Editing a minibinder against a LuxR-like protein

The target is a transcription factor LuxR-like autoinducer-binding domain-containing protein from Alphaproteobacteria.

Target sequence: MGGQNDISTLLARLHAANPSGFAIALHIRFTSPRYLLQSYSKEWIDLYSRNGLVLQDPTVHWGFANTGTVRWSELRSQDEHGVMTLAAEHGKRFGVCVAIMEDGSRSIASFTRPDRELTDDEIAACEADLRNLHRLTQGVETFSPSVHATLKQMSIYLTHG

Starting binder: NDDDDDEIERIQFLNYMQLFFFFNYKQIKEVIKNSGGSPNARREIRELKKEFKKEFDEWVKEFEEEFGDDDDVLLFLIDEFEEFLNQ

Computed backbone of the complex, before any changes:
Amino acid sequence: MGGQNDISTLLARLHAANPSGFAIALHIRFTSPRYLLQSYSKEWIDLYSRNGLVLQDPTVHWGFANTGTVRWSELRSQDEHGVMTLAAEHGKRFGVCVAIMEDGSRSIASFTRPDRELTDDEIAACEADLRNLHRLTQGVETFSPSVHATLKQMSIYLTHG
Amino acid sequence: NDDDDDEIERIQFLNYMQLFFFFNYKQIKEVIKNSGGSPNARREIRELKKEFKKEFDEWVKEFEEEFGDDDDVLLFLIDEFEEFLNQ
């Protein structure tokens, strides 16, 4: 399966390019998103889950309401409950949200780094990679069980580091 | 190690369920907000809640089969879902 190798290559590149990690939610529809791919640390995803931070996360709210890209710095005034402040304490000081709507399906992502803003070229690369991942994962019945298992294992692997 | 991988998988499943829940919750709330209280709107809301409940119950079943039924975050989500359905 050529698509399986392409997905792994894309995720490895995104992992290397985004030192504080990423969260990618693919094919969000009313009934379900198909995949959530996270490369954040176990400590962070556990904290996020246990405290229900998704409800109060300005980056998630932006991603559901918009398309395009926005730097995390532009969302900080909307961080009423301190989710982005807490993320910064865990090394996610800078980032970009990307949201696309293509072929009736929405995918959203954040990509983060600890040290500086992403450049316009880096943001464009993140958006292109999200679009490629979106297209490569379109269509539930076109995936074999082995591709599905690989996506799950890659998410676990990336969470380790 | 395998125990650490299993815990990560459980946490990722819970994050996925929370995203699913809040996405559907927000979308149904927007339909309610934008309706004029028409019979068509009330029917649409009932059908959306019915479909949401069906999918949520399947996710809970899958989680319980894989990870058990005593996870605090799972129990919180079930309570939040039941509260939403009673609105």

All structures and binding effects here are computed, not measured, and may be mistaken.

Trial 1. What does F76R do? F76, in the binder's third helix, makes no lasting contact with the target. Prediction: The edit is expected to greatly enhance affinity. R76 hydrogen-bonds to the backbone of target S49 and R50. Arginine is long and rich in hydrogen-bond donors, so it probably reaches carbonyl oxygens that phenylalanine cannot use. F76R is carried forward.

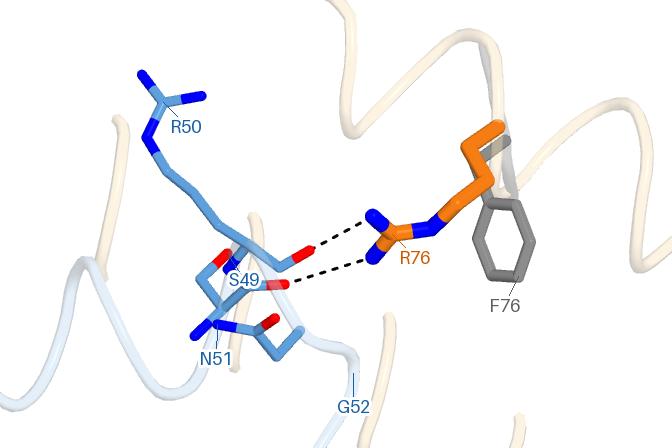
F76R near target S49 and R50, with the old side chain in gray, the new one in orange and target residues in blue. These views use one predicted model apiece and draw its polar contacts as dashes; the text follows the consensus of the predictions, so the two can differ.

Trial 2. How does F23L+F52M fare? F23, in the binder's first helix, rests against target I28, F64 and I108, while F52, in the second, has no consistent partner on the target. Prediction: Expected affinity is about the same. L23 keeps target F64 and trades the isoleucines for T31 and S32, and M52 finds no partner either. The gains and losses may simply balance. Neither edit is kept.

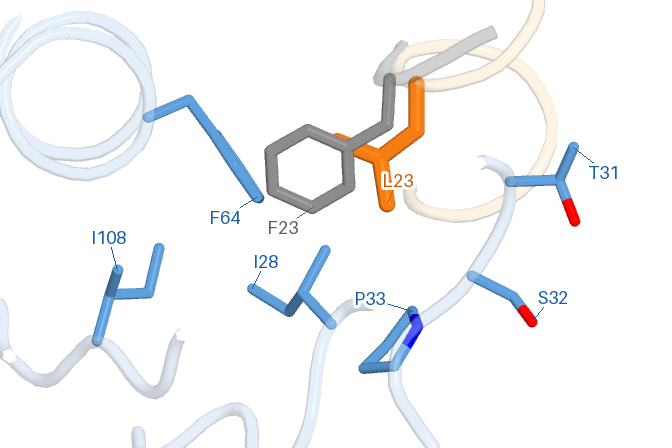
F23L among target I28, T31, S32, F64 and I108.

Trial 3. What happens with D4E+I8L? Near the start of the binder's first helix, D4 forms a salt bridge with target K42 and touches H160. I8 sits among target K42, I156, T159 and H160. Prediction: The pair is expected to reduce affinity and is set aside. E4 only grazes its partners, while L8 keeps the same neighbors. The lost salt bridge or leucine's different shape could be responsible, but this trial cannot separate them.

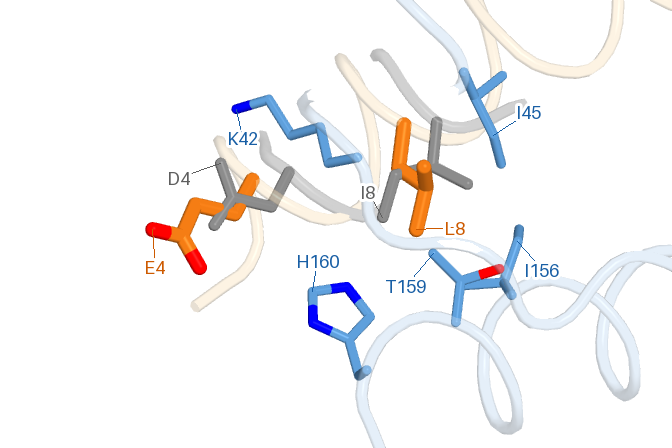
D4E and I8L beside target K42, I156, T159 and H160.

Trial 4. What about F23L+N24S? Binder F23 again starts against target I28, F64 and I108. Its neighbor N24 touches target T31 and hydrogen-bonds to its backbone. Prediction: Together, the edits are expected to enhance affinity. L23 contacts target T31 and F64, S24 hardly reaches T31, and binder L19 gains a contact with F64. Smaller side chains may let the helix settle closer. The contrast with trial 2 points toward N24S, though it is not tested alone. This becomes the best design so far.

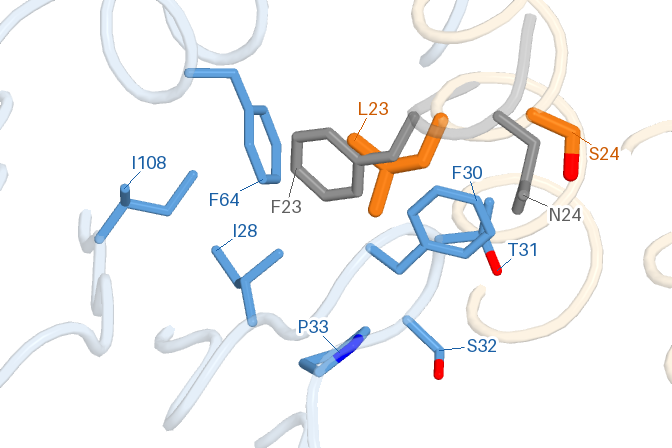
F23L and N24S near target I28, T31 and F64.

Trial 5. What is the effect of F22T? F22, in the binder's first helix, nestles among target V54, L55, V60, H61 and F64. Prediction: A reduction in affinity is expected. T22 has no persistent target contact, and the binder moves to a different position. A small, polar threonine probably cannot cover the largely hydrophobic patch that the ring occupies. F22 stays.

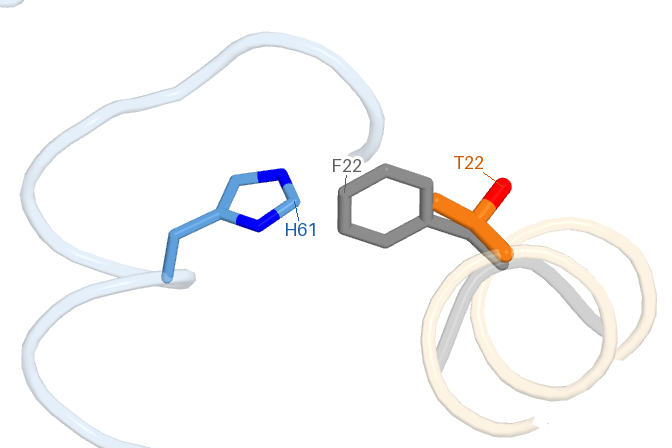
F22T near target H61, with the earlier binder superimposed on the variant's pose.

Trial 6. How does the binder respond to D4Q+D5N? D4 makes a salt bridge with target K42 and a hydrogen bond with H160. Next to it, D5 touches target I156 and also hydrogen-bonds to H160. Prediction: This pair is expected to reduce affinity. Q4 still touches H160 but loses both polar links, whereas N5 keeps the contacts of D5. Removing negative charge near the target's lysine is a plausible cause. Both aspartates are retained.

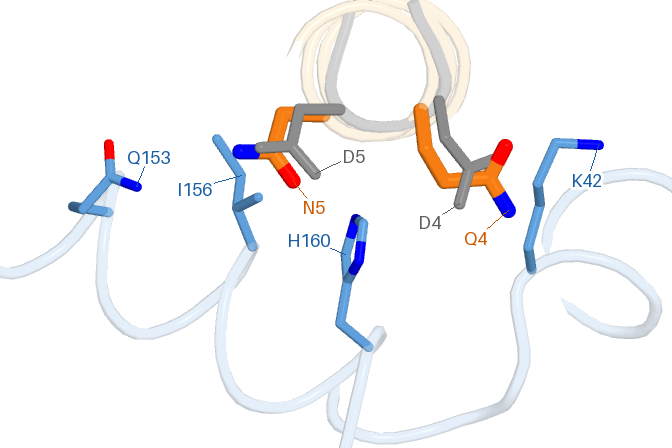
D4Q and D5N with target K42, I156 and H160.

Trial 7. What does E7D change? Binder E7, a turn along from D4, lies against target K42 and forms a salt bridge with it. Prediction: Affinity is expected to stay roughly level. D7 preserves both the contact and the salt bridge, probably because the flexible lysine can meet a shorter acid. The best design so far keeps E7.

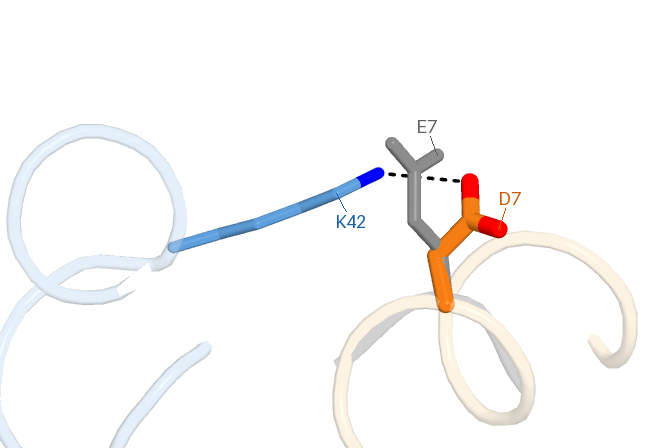
E7D next to target K42.

Trial 8. What follows from D4T+E7L? Binder D4 and E7 both form salt bridges with target K42, and D4 also hydrogen-bonds to H160. Prediction: The edits are expected to reduce affinity and are dropped. T4 still touches H160 and L7 still touches K42, but the salt bridges and the hydrogen bond disappear. Mere contact seems a poor substitute for complementary charge here.

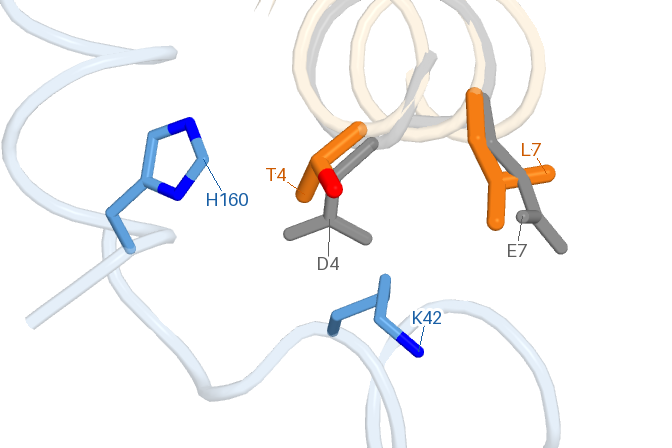
D4T and E7L facing target K42 and H160.

Trial 9. How does D5L fare? Binder D5 leans on target I156 and hydrogen-bonds to H160. Prediction: Expected affinity falls, so D5 remains. L5 touches H160 but cannot hydrogen-bond through its side chain, and it loses I156 despite being hydrophobic. Binder D4 also loses its close contact with H160. A small polar group appears to suit this spot near the target's C-terminus better.

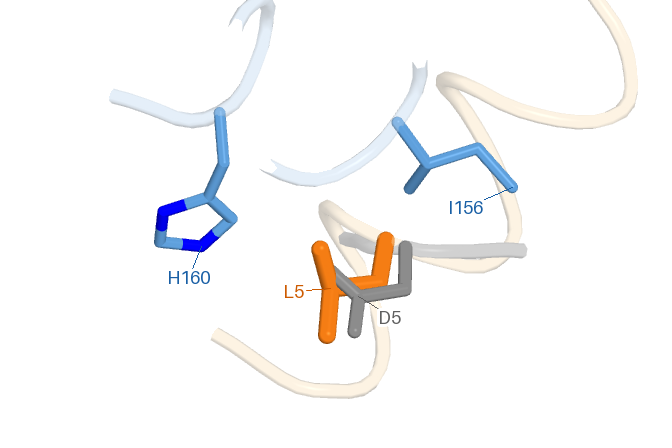
D5L beside target I156 and H160.

Trial 10. What does D4E do by itself? Binder D4 links to target K42 through a salt bridge and to H160 through a hydrogen bond. Prediction: Little change in affinity is expected, and D4 is kept. E4 touches H160 but makes neither polar link. Those particular bonds therefore look dispensable, perhaps as long as the negative charge remains. This also casts suspicion on I8L in trial 3, although that trial began from an earlier design.

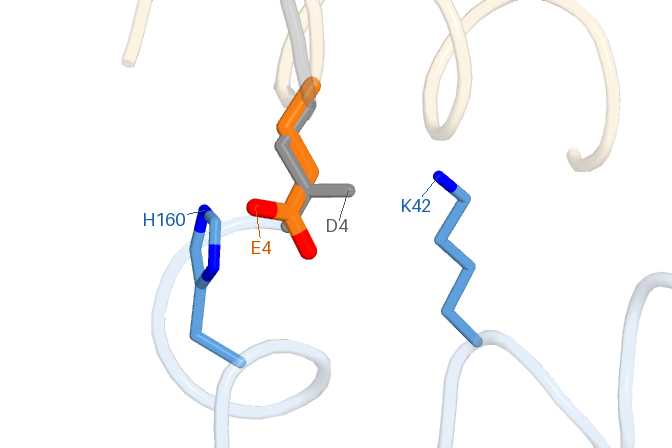
D4E with target K42 and H160.

Trial 11. What happens with I11Q+E51Y? I11, in the binder's first helix, fits against target K42, I45 and D46. E51, in the second, just brushes target F30. Prediction: The pair is expected to reduce affinity sharply and is discarded. The variant cannot be placed reliably on the target, so its contacts are unknown. Losing a hydrophobic partner for I45 is a reasonable guess, but the bulky tyrosine could also contribute.

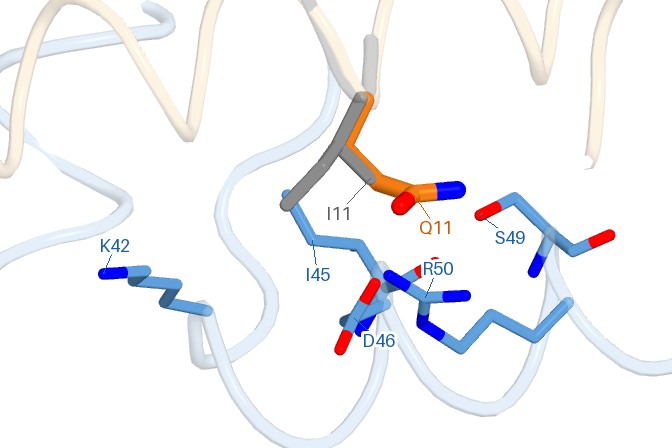
I11Q near target K42, I45 and D46, with the variant superimposed on the earlier design's pose.

Trial 12. What is the effect of I8L+E9T? Binder I8 is surrounded by target K42, I156, T159 and H160, and the adjacent E9 forms a salt bridge with target K152. Prediction: A large reduction in affinity is expected. L8 loses H160, and T9 touches K152 without the salt bridge. Threonine also favors helices less than glutamate does. Either edit could matter, though both designs containing I8L have now fared worse. Neither is adopted.

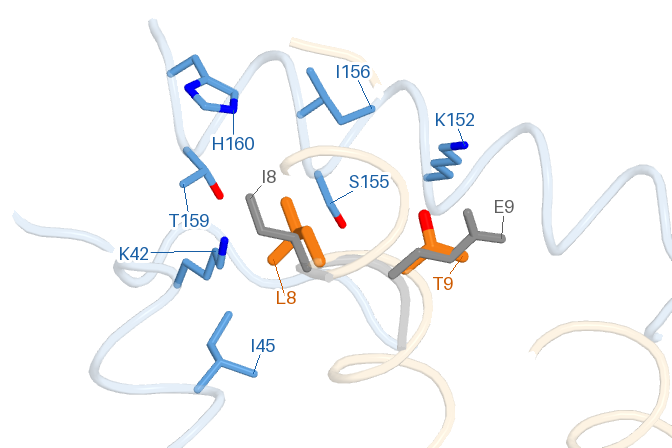
I8L and E9T among target K42, K152, I156, T159 and H160.

Trial 13. What about I8E? Binder I8 lies between target K42 on one side and I156, T159 and H160 on the other. Prediction: This edit is expected to greatly reduce affinity, and no dependable bound arrangement emerges. Although K42 is close, burying a carboxylate in place of a hydrophobic side chain probably costs more than any attraction repays. I8 stays.

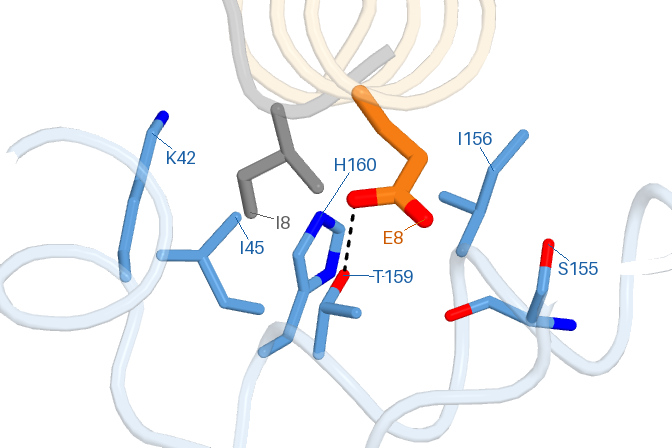
I8E amid target K42, I156, T159 and H160.

Trial 14. How does L23I+E55S compare? Binder L23 contacts target T31 and F64, while E55, in the second helix, makes only glancing contact with T31. Prediction: The expected affinity is essentially unchanged. I23 keeps both partners and adds target S32, and S55 falls out of contact. Position 23 seems to accept either branched hydrophobic residue, and E55 has little to lose in this design. The edits are not carried forward.

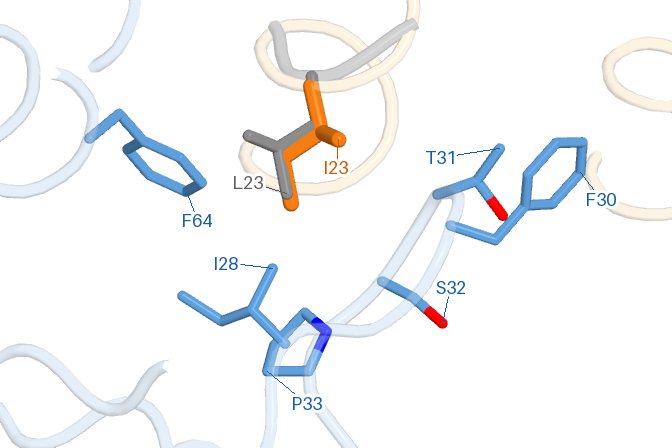
L23I near target T31, S32 and F64.

Trial 15. What does L19V do? L19, in the middle of the binder's first helix, touches target P33, L36 and F64. Prediction: Shortening this side chain is expected to reduce affinity. V19 reaches only P33, probably leaving a gap against the other hydrophobic residues. The best design so far keeps L19.

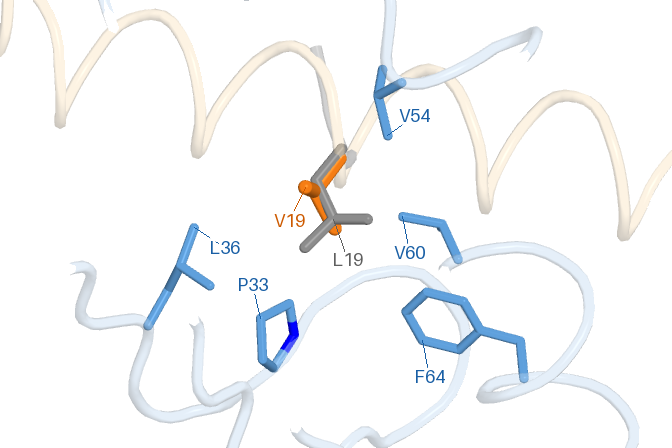
L19V facing target P33, L36 and F64.

Trial 16. What happens with L19W+K26M? Binder L19 meets target P33, L36 and F64, and K26, two turns along, skims target H61. Prediction: The combination is expected to enhance affinity. W19 spreads across target A25, I28, P33, L36, V54 and V60, while M26 settles against F64. Binder Q12 gains a hydrogen bond to the backbone of target L36, although E9 loses its salt bridge with K152. Fuller hydrophobic coverage is the likely reason, but the credit cannot be divided between the edits. Both are carried forward.

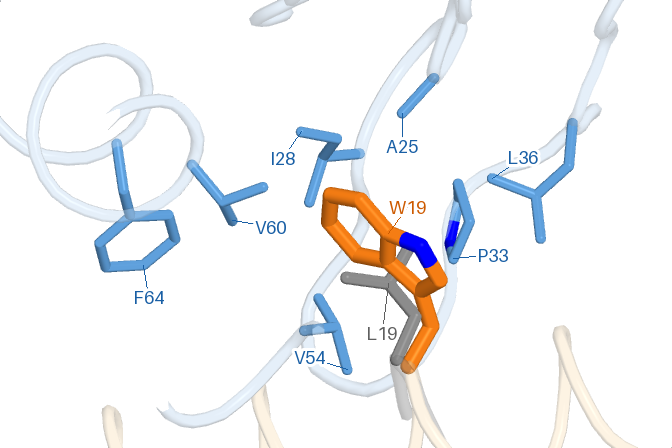
L19W among target A25, I28, P33, L36, V54 and V60.

Trial 17. How does F22L+L23M fare? Binder F22 covers target V54, L55, V60, H61 and F64, and L23 now meets target I28, T31, S32 and F64. Prediction: Expected affinity drops steeply. L22 retains only L55 and F64, while M23 keeps all its partners but S32. Together with trial 5, this suggests that position 22 needs the breadth of a ring, though L23M may share the cost. Both edits are left behind.

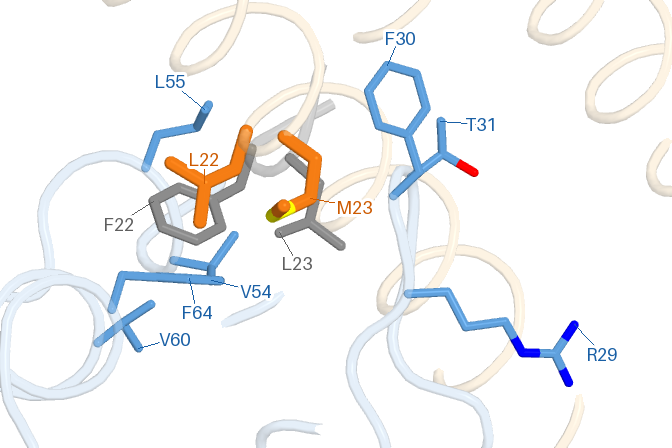
F22L and L23M near target T31, V54, L55, V60 and F64.

Trial 18. What follows from Q12D+Q27E? In the binder's first helix, Q12 hydrogen-bonds to target S155 and the backbone of L36. Q27 touches target F30 and hydrogen-bonds to its backbone. Prediction: These edits are expected to greatly reduce affinity and are not kept. D12 scarcely reaches its partners, and E27 touches F30 without the hydrogen bond. Glutamine can donate hydrogen bonds and a carboxylate cannot, which could explain the loss at either site. Aspartate is also shorter.

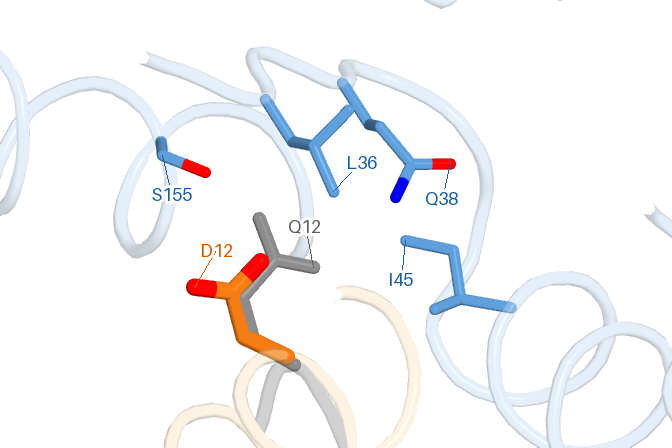
Q12D near target L36 and S155.

The best design overall comes from trial 16. It carries L19W+F23L+N24S+K26M+F76R and is predicted to bind far more strongly than the starting binder, with a confidently modelled interface.

Final binder: NDDDDDEIERIQFLNYMQWFFFLSYMQIKEVIKNSGGSPNARREIRELKKEFKKEFDEWVKEFEEEFGDDDDVLLRLIDEFEEFLNQ

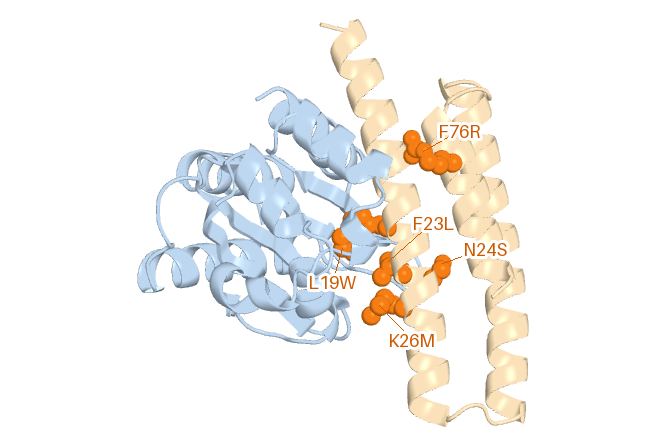
The final complex, with the target in pale blue, the binder in pale orange and the changed side chains as orange spheres.

What does this target want from a binder? The predictions favor a long first helix with large hydrophobic side chains at its center. Binder W19 covers the surface around target I28, P33 and L36, and F22 covers the patch around V54, L55 and F64. Shrinking either position is disfavored. Beside them, position 23 tolerates several hydrophobic residues, and the favored design has a small serine at 24 and a methionine at 26 that reaches target F64.

Toward the start of that helix, the predictions favor isoleucine at binder position 8, against target T159 and H160, and probably at 11, against I45. Acidic residues suit positions 4, 5 and 7, around target K42 and H160, with either length of acid tolerated at 4 and 7. Hydrogen-bond donors are favored where the target offers its backbone: binder R76 at target R50 and, on the evidence of a paired edit, Q12 at L36 and Q27 at F30.

The changes to avoid, according to the predictions, are stripping charge from the acidic cluster, putting an acid at position 8, and swapping both of those glutamines for acids. Even leucine at position 8 is suspect, a reminder that shape can matter as much as chemical class.